The starting design is a 66-residue minibinder that rests its first and third helices against a HEAT repeat domain-containing protein from Actinomycetes.

Target sequence: MSVRFVPHTALAREEVEKLAEQFDWELYSTKAIAGNSPSQQIWLTPDRGAAVYWIEDDLLQVDYIMIAGPDRGSTVELVRERIGVHDNATMAELFDSTRDGVAVMNALRMLCVHCSGPFDPEMFALFRWAMNDPEPLVRRIAVFCAGRVDWEELDPLFAFLQEHDPEEEVRDEARRTIAERNRVESAKA

Starting binder: MKKVLKNAILRQLEGYPKEAEEIKELMEKNPDDDEFFRKLDEIIMSGLEAGKSKEEIAKIILEKLR

Predicted complex (target, then binder):
């Protein structure tokens, strides 16, 4: 189980480093990018209860914080308190502060990282609107990003676009997304 | 969120017909009316997912929310 945070700015990496110094987190690993694998810095809390990742994901074009480990709760709260990270309200504002399709697509990439927990109807609505956007590239990116979110409520939206979207590229993305999600679900069985 | 995604709605209206200006005016008259925007969201989304034309959706908006 892990918690992912999208920071407001790339300067958040420096803030993670400051927390690591303040709380004696041990730098465990620095992985350079190999092919399309993301760059990572990983710190361990002194009690080994949590691992804090700074991730630069070139596929999503998003930098983010991930916190894993059996005793991560206090570390999650510390990061939420000390680092400027998005919550549901600020994430929604990214979509409501622009009419520019490129900005919406960037927000979608951040949104799929943000949506790492239980189903949230307000965040779901952001995907739903984007999958019905007038620009086909926005719809395609919405499918790509939403496909990474483990909410079964998204599956009817993919099915609708696969069957009905006027653009072949959007239908193809929806088809691939459904196939991958079915593959993952079958592996669990 | 109580506040609807106003800019998402405005992006949809770029492809709507001549009624778009009247709908934008309704949005401006009701800037903090959460029930108005909830209804607007529902009409647009349900219409798109039912395959209704942009003209049909716009007429329903004006018919129900004026």
């Amino acid at each position: 189980m892990s918690v992912r945070f999208v920071p407001h700015t790339a300067l958040a990496r420096e803030e993670v480093e400051k927390l690591a110094e303040q709380f004696d987190w041990e730098l465990y690993s620095t992985k350079a990018i190999a092919g399309n694998s993301p760059s990572q810095q990983i710190w361990l809390t002194p009690d080994r209860g949590a691992a804090v990742y700074w991730i630069e994901d070139d596929l999503l074009q998003v930098d983010y914080i991930m916190i894993a480990g059996p005793d991560r709760g206090s570390t999650v709260e510390l990061v939420r308190e000390r680092i400027g990270v998005h919550d549901n309200a600020t994430m929604a504002e990214l979509f409501d502060s622009t009419r520019d399709g490129v900005a919406v697509m960037n927000a979608l990439r951040m949104l799929c990282v943000h949506c790492s927990g239980p189903f949230d109807p307000e965040m779901f609505a952001l995907f739903r609107w984007a999958m019905n956007d007038p620009e086909p590239l926005v719809r395609r990116i919405a499918v790509f990003c939403a496909g990474r979110v483990d909410w079964e409520e998204l599956d009817p939206l993919f099915a609708f676009l696969q069957e009905h979207d006027p653009e072949e590229e959007v239908r193809d993305e929806a088809r691939r997304t459904i196939a991958e999600r079915n593959r993952v679900e079958s592996a669990k069985a | 969120m109580k506040k609807v995604l106003k800019n998402a709605i405005l992006r949809q209206l770029e492809g709507y017909p001549k009624e778009a200006e009247e709908i934008k005016e309704l949005m401006e008259k009701n800037p903090d009316d959460d029930e108005f925007f909830r209804k607007l969201d529902e009409i647009i989304m349900s219409g798109l997912e039912a395959g209704k034309s942009k003209e049909e959706i716009a007429k329903i908006i004006l018919e129900k929310l004026r």

Binder residues L5, A8, I9 and Q12 of helix 1, with D41, I44 and M45 of helix 3, gather around target W129. Helix 1 also meets target loops around D96 and D133, while helix 3 reaches target R128 and N132. All structures and binding effects described here are computed, not measured. Each trial is compared with the parent sequence, meaning the best design up to that point.

## Trial 1: E49I

What happens when binder E49, on helix 3, becomes isoleucine?

Prediction: E49I scores far below the parent sequence. The glutamate forms a salt bridge with target R128, but the variant cannot be placed reliably, so the cause is uncertain. A branched, nonpolar side chain may suit this site less than a flexible one with a charged tip.

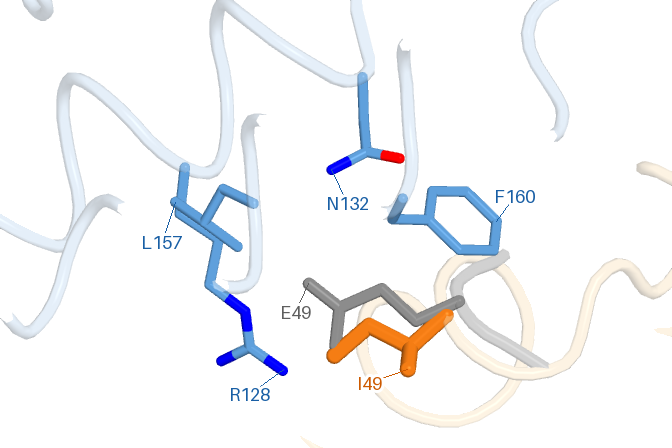
E49I laid onto the parent's pose, with the old side chain gray, the new one orange and target R128, N132, L157 and F160 blue. These views use one predicted model apiece and draw its polar contacts as dashes; a bond that most other predictions lack is treated as absent in the text.

## Trial 2: M45F

How does phenylalanine fare in place of M45 on binder helix 3?

Prediction: The modelled interaction gets weaker. Methionine lies against target R128, W129 and N132, whereas the variant has no dependable binding arrangement. A rigid ring may be unable to follow the surface that the flexible methionine spans.

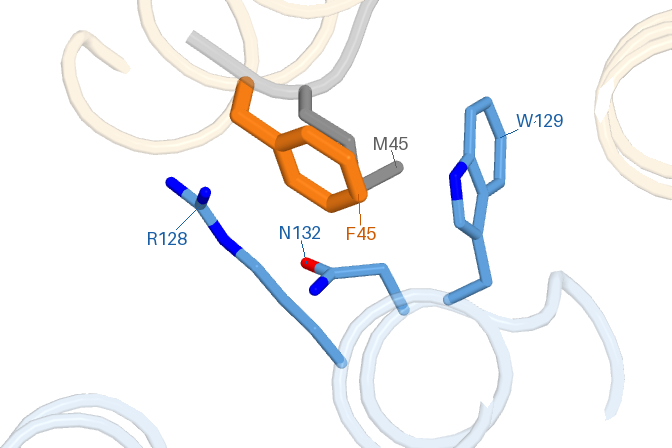
M45F beside target R128, W129 and N132.

## Trial 3: I9Y

What does tyrosine do in place of I9 on binder helix 1?

Prediction: I9Y is predicted to be deleterious. Isoleucine makes a nonpolar contact with target W129, and where the tyrosine would sit is unresolved. Its larger, hydroxyl-bearing ring plausibly crowds the other side chains around that tryptophan.

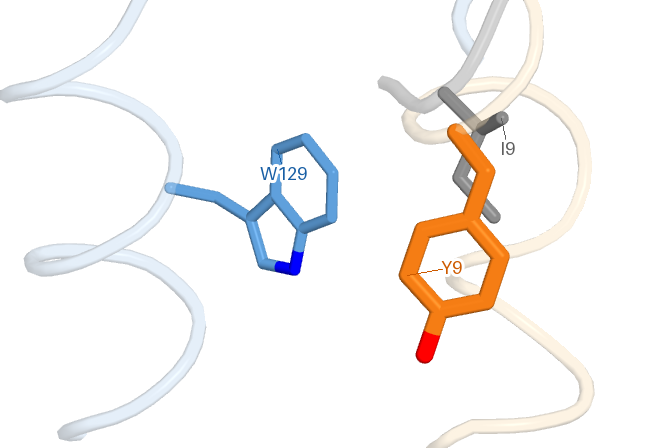
I9Y next to target W129.

## Trial 4: Q12M

What follows from changing Q12, on binder helix 1, to methionine?

Prediction: Q12M scores below the parent sequence. Glutamine both leans on target W129 and hydrogen bonds to the backbone of target N132. The variant's placement is unclear, but methionine offers similar length without the amide, which suggests that the polar tip matters.

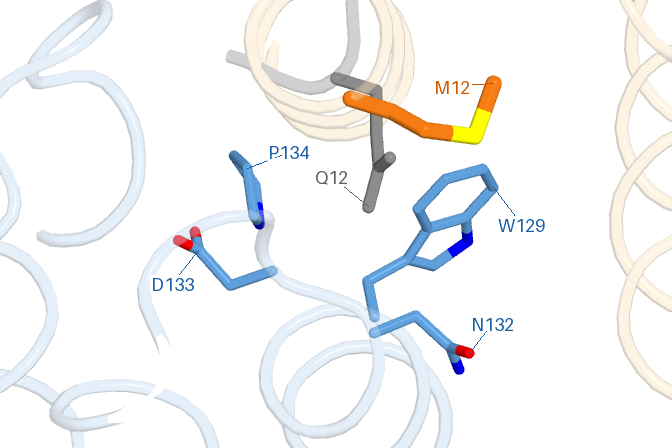
Q12M with target W129, N132, D133 and P134.

## Trial 5: R11V

How does the design respond to valine at R11 of binder helix 1?

Prediction: The modelled interaction gets much weaker. Arginine forms salt bridges with target D133 and E135, and it touches target R99 and hydrogen bonds to its backbone. No trustworthy complex emerges with valine, probably because a short, uncharged side chain can supply none of those polar links.

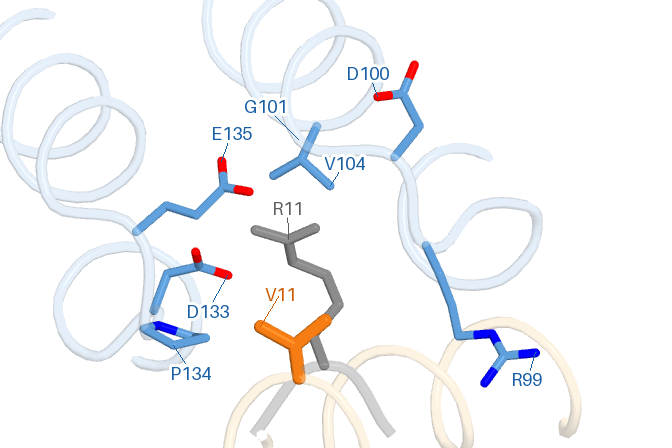
R11V overlaid on the parent's pose, near target R99, D133 and E135.

## Trial 6: E49K

What if the charge at binder position 49 is reversed with E49K?

Prediction: The substitution is predicted to be beneficial and is carried forward. Position 49 gives up its salt bridge with target R128, and the lysine lies against target F160. Binder D41 now pairs with R128, and binder V4 meets target L126, although binder K6 loses a backbone hydrogen bond to target D96. Lysine's long hydrocarbon stem may suit the aromatic ring, while R128 still has an acidic partner.

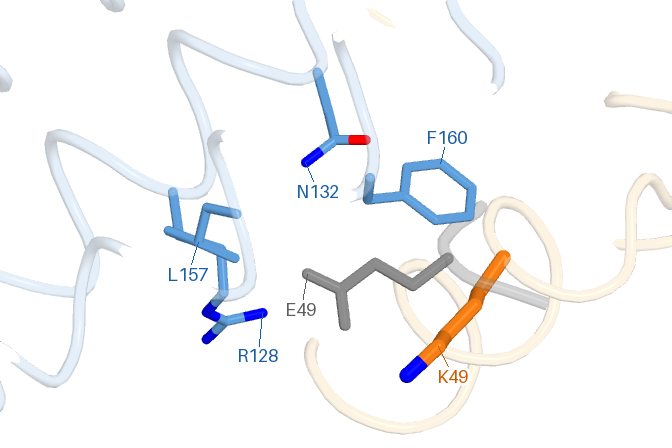
E49K among target R128, N132, L157 and F160.

## Trial 7: D41W

What is the effect of tryptophan at D41 on binder helix 3?

Prediction: D41W scores far below the parent sequence. Aspartate holds the salt bridge with target R128 and both touches and hydrogen bonds to target W129. The variant lacks a reliable pose. Losing the carboxylate and adding a bulky ring could each contribute.

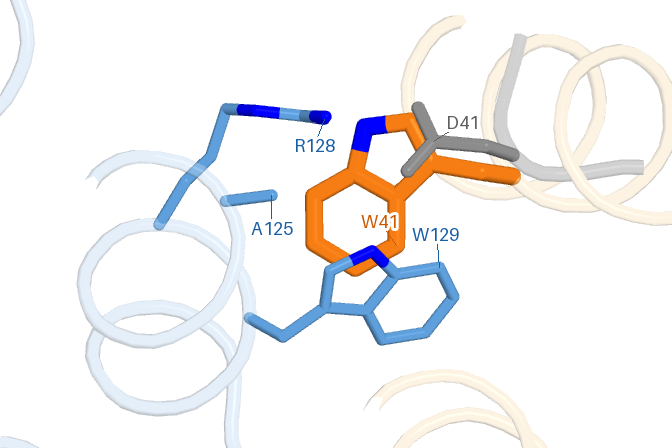
D41W superimposed on the parent's pose, with target A125, R128 and W129.

## Trial 8: M45Q and L48E

How do M45Q and L48E, both on binder helix 3, perform together?

Prediction: The pair is predicted to be strongly deleterious. In the parent sequence, M45 covers target R128, W129 and N132, and L48 also meets N132. The new contacts cannot be assigned with confidence. Making this face more polar may spoil its packing, but neither substitution can be singled out.

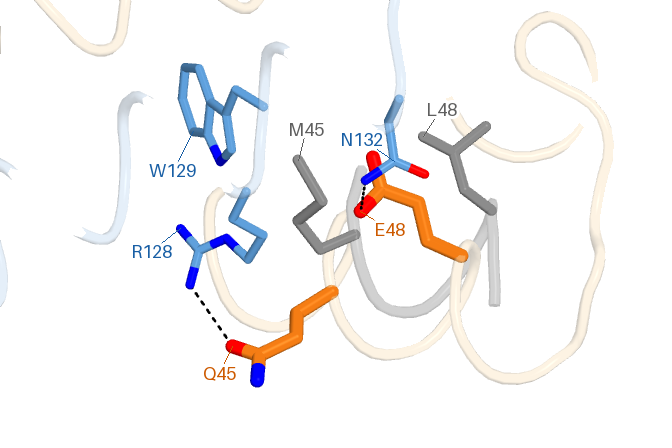
M45Q and L48E with target R128, W129 and N132.

## Trial 9: R11E

What happens with glutamate in place of binder R11?

Prediction: R11E makes the modelled interaction much weaker. Arginine pairs with target D133 and E135, and the variant has no settled placement. Glutamate would likely be repelled by those acids. Taken with R11V, this points to a need for a long, positive side chain.

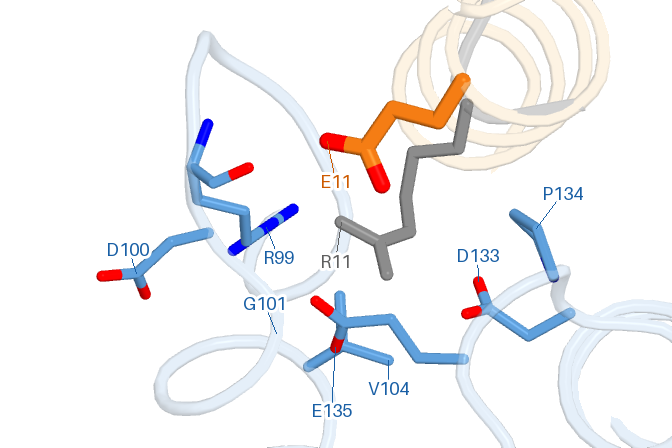
R11E laid onto the parent's pose, near target R99, D133 and E135.

## Trial 10: V4I

What comes of changing V4, early in binder helix 1, to isoleucine?

Prediction: V4I scores above the parent sequence and is kept. Valine contacts target A92 and L126, and isoleucine retains both while also reaching target E122. The extra carbon appears to fill this partly nonpolar patch more completely while preserving the branched shape.

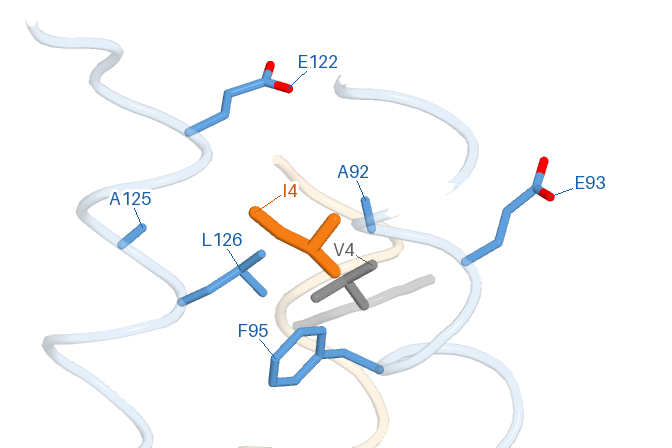
V4I with target A92, E122, A125 and L126.

## Trial 11: L48P

How does proline fare at binder L48?

Prediction: L48P is predicted to be highly deleterious. Leucine only grazes target N132 in the parent sequence, so that contact hardly explains the result, and the variant cannot be positioned with confidence. Proline lacks the backbone hydrogen used in helical hydrogen bonding and may distort helix 3.

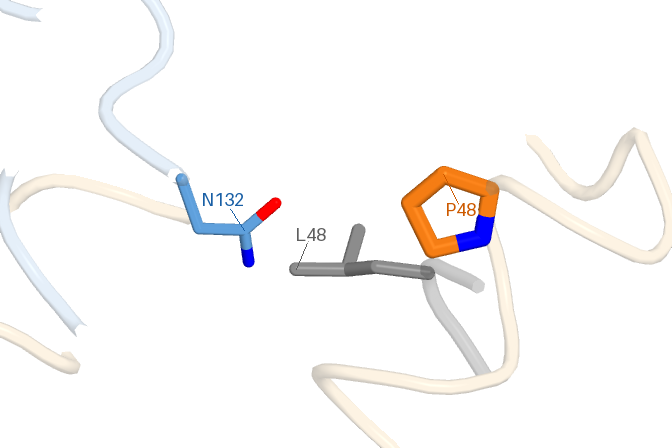
L48P beside target N132.

## Trial 12: K24G

What if K24, on binder helix 2, becomes glycine?

Prediction: The modelled interaction gets stronger, and K24G joins the parent sequence. Lysine sits near the similarly charged target R99, whereas glycine makes no lasting target contact. Binder N7 also gains a hydrogen bond to the backbone of target F95. Relief of repulsion is one possible reason, and a small adjustment in how helix 1 sits is another.

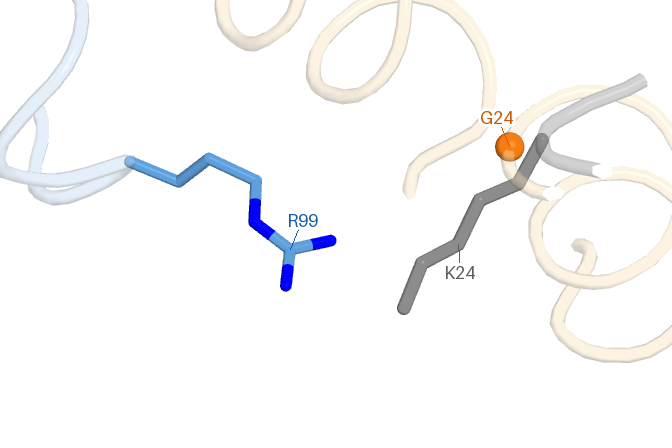
K24G near target R99.

## Trial 13: K3R and G24K

What results from combining K3R, near the binder's N terminus, with the reversion G24K?

Prediction: The combination scores below the parent sequence, so K3 and G24 stay. Where K3 just brushes target D96, arginine rests against it and forms a salt bridge. However, binder L5 loses contact with target A125, and binder N7 loses its bond to target F95. The returning lysine is a plausible cause given trial 12, but it makes no persistent target contact here, and K3R is not tested alone.

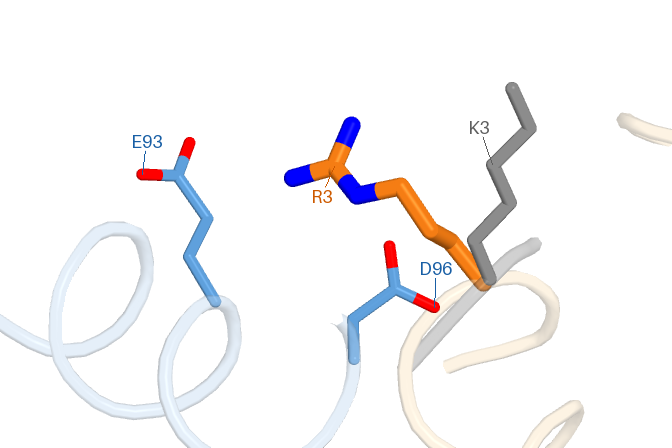
K3R with target E93 and D96.

## Trial 14: L5V and I44F

How does the binder fare with L5V on helix 1 and I44F on helix 3?

Prediction: Together they are predicted to be beneficial, and both are carried forward. L5 contacts target A125 and W129, while the smaller valine only skims W129. F44 lies against W129, as I44 does. Binder M1 gains contact with target A125 and a backbone hydrogen bond to target E122, and binder N7 trades hydrogen bonds to the backbones of target F95, D96 and T98 for one to S97. Shrinking one side chain and enlarging the other may improve the fit around W129, though their contributions cannot be separated.

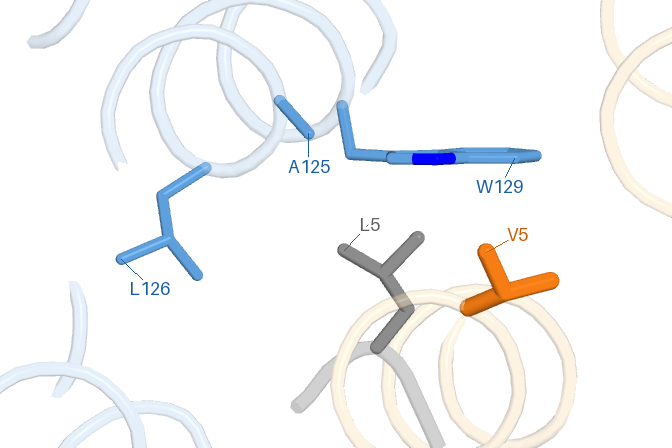
L5V with target A125, L126 and W129.

## Trial 15: Q12F

What does phenylalanine do in place of binder Q12?

Prediction: Q12F scores far below the parent sequence. Glutamine still touches target W129 and bonds to the backbone of target N132, while the variant yields no credible pose. Like methionine, phenylalanine cannot donate that hydrogen bond, and its bulk may add a clash.

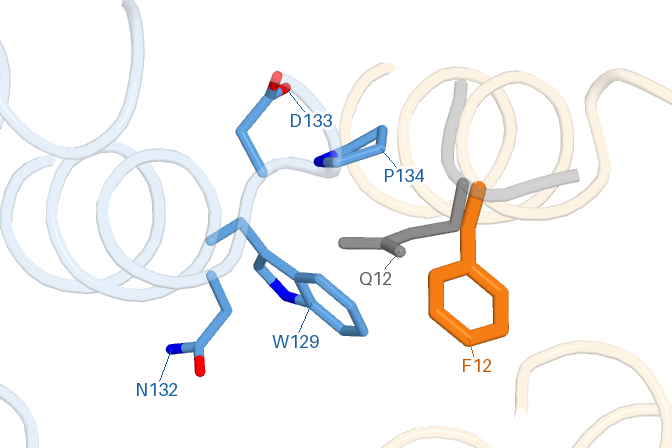
Q12F overlaid on the parent's pose, with target W129, N132, D133 and P134.

## Trial 16: F44E

What happens when binder F44 becomes glutamate?

Prediction: The modelled interaction gets much weaker, and F44 stays. Phenylalanine rests on target W129, whereas glutamate contacts target R128 and forms a salt bridge with it. The binder shifts, bringing its L48 against target F160 and taking its N7 and L10 away from target S97. The new charge pair apparently cannot make up for the lost tryptophan packing and loop contacts.

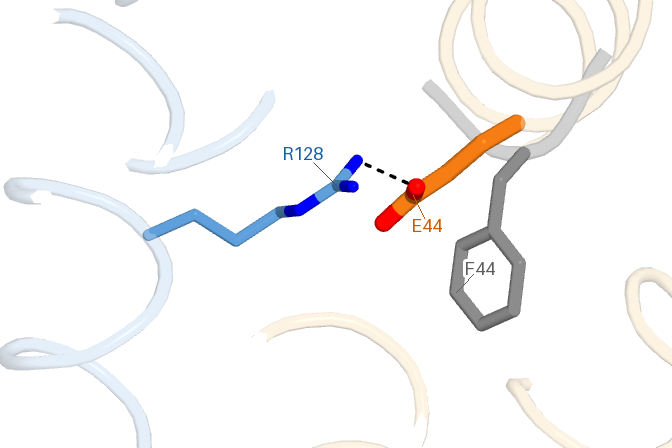
F44E beside target R128, with the parent binder laid onto the new pose.

## The resulting design

The best design overall carries V4I, L5V, K24G, I44F and E49K. It scores far above the starting design, and its interface is predicted with confidence.

Final binder: MKKIVKNAILRQLEGYPKEAEEIGELMEKNPDDDEFFRKLDEIFMSGLKAGKSKEEIAKIILEKLR

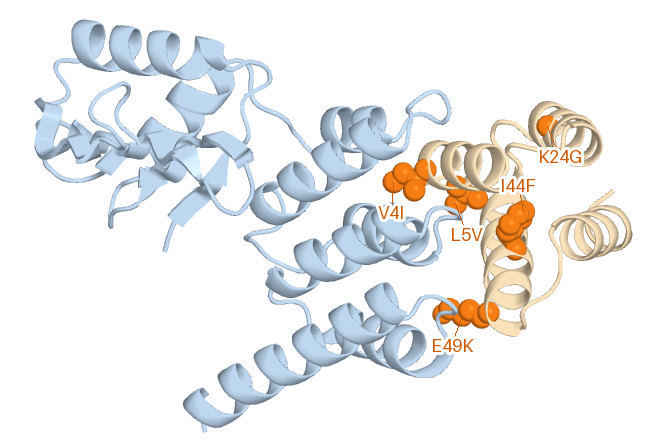
The whole final complex, with the target pale blue, the binder pale orange and side chains that differ from the start as orange spheres.

## What does this target want from a binder?

The predictions favor a close, largely nonpolar fit around target W129, supplied by binder A8, I9, F44 and a flexible M45. Specific polar contacts surround it. Binder R11 offers a long, positive side chain to target D133 and E135, binder Q12 offers an amide to the backbone of target N132, and binder D41 offers a small acid to target R128 and W129.

Toward the edges, the predictions favor isoleucine at binder position 4 against target A92, E122 and L126, lysine at 49 against target F160, and glycine over lysine at 24. Binder V5 is supported only in combination with F44.

They argue against aromatic replacements at binder positions 9, 12, 41 and 45, removing the positive charge at 11 or the amide at 12, and placing glutamate at 44, proline at 48 or isoleucine at 49. The polar pair M45Q and L48E is also disfavored. A new salt bridge is no assurance of stronger predicted binding, particularly when it costs packing against target W129.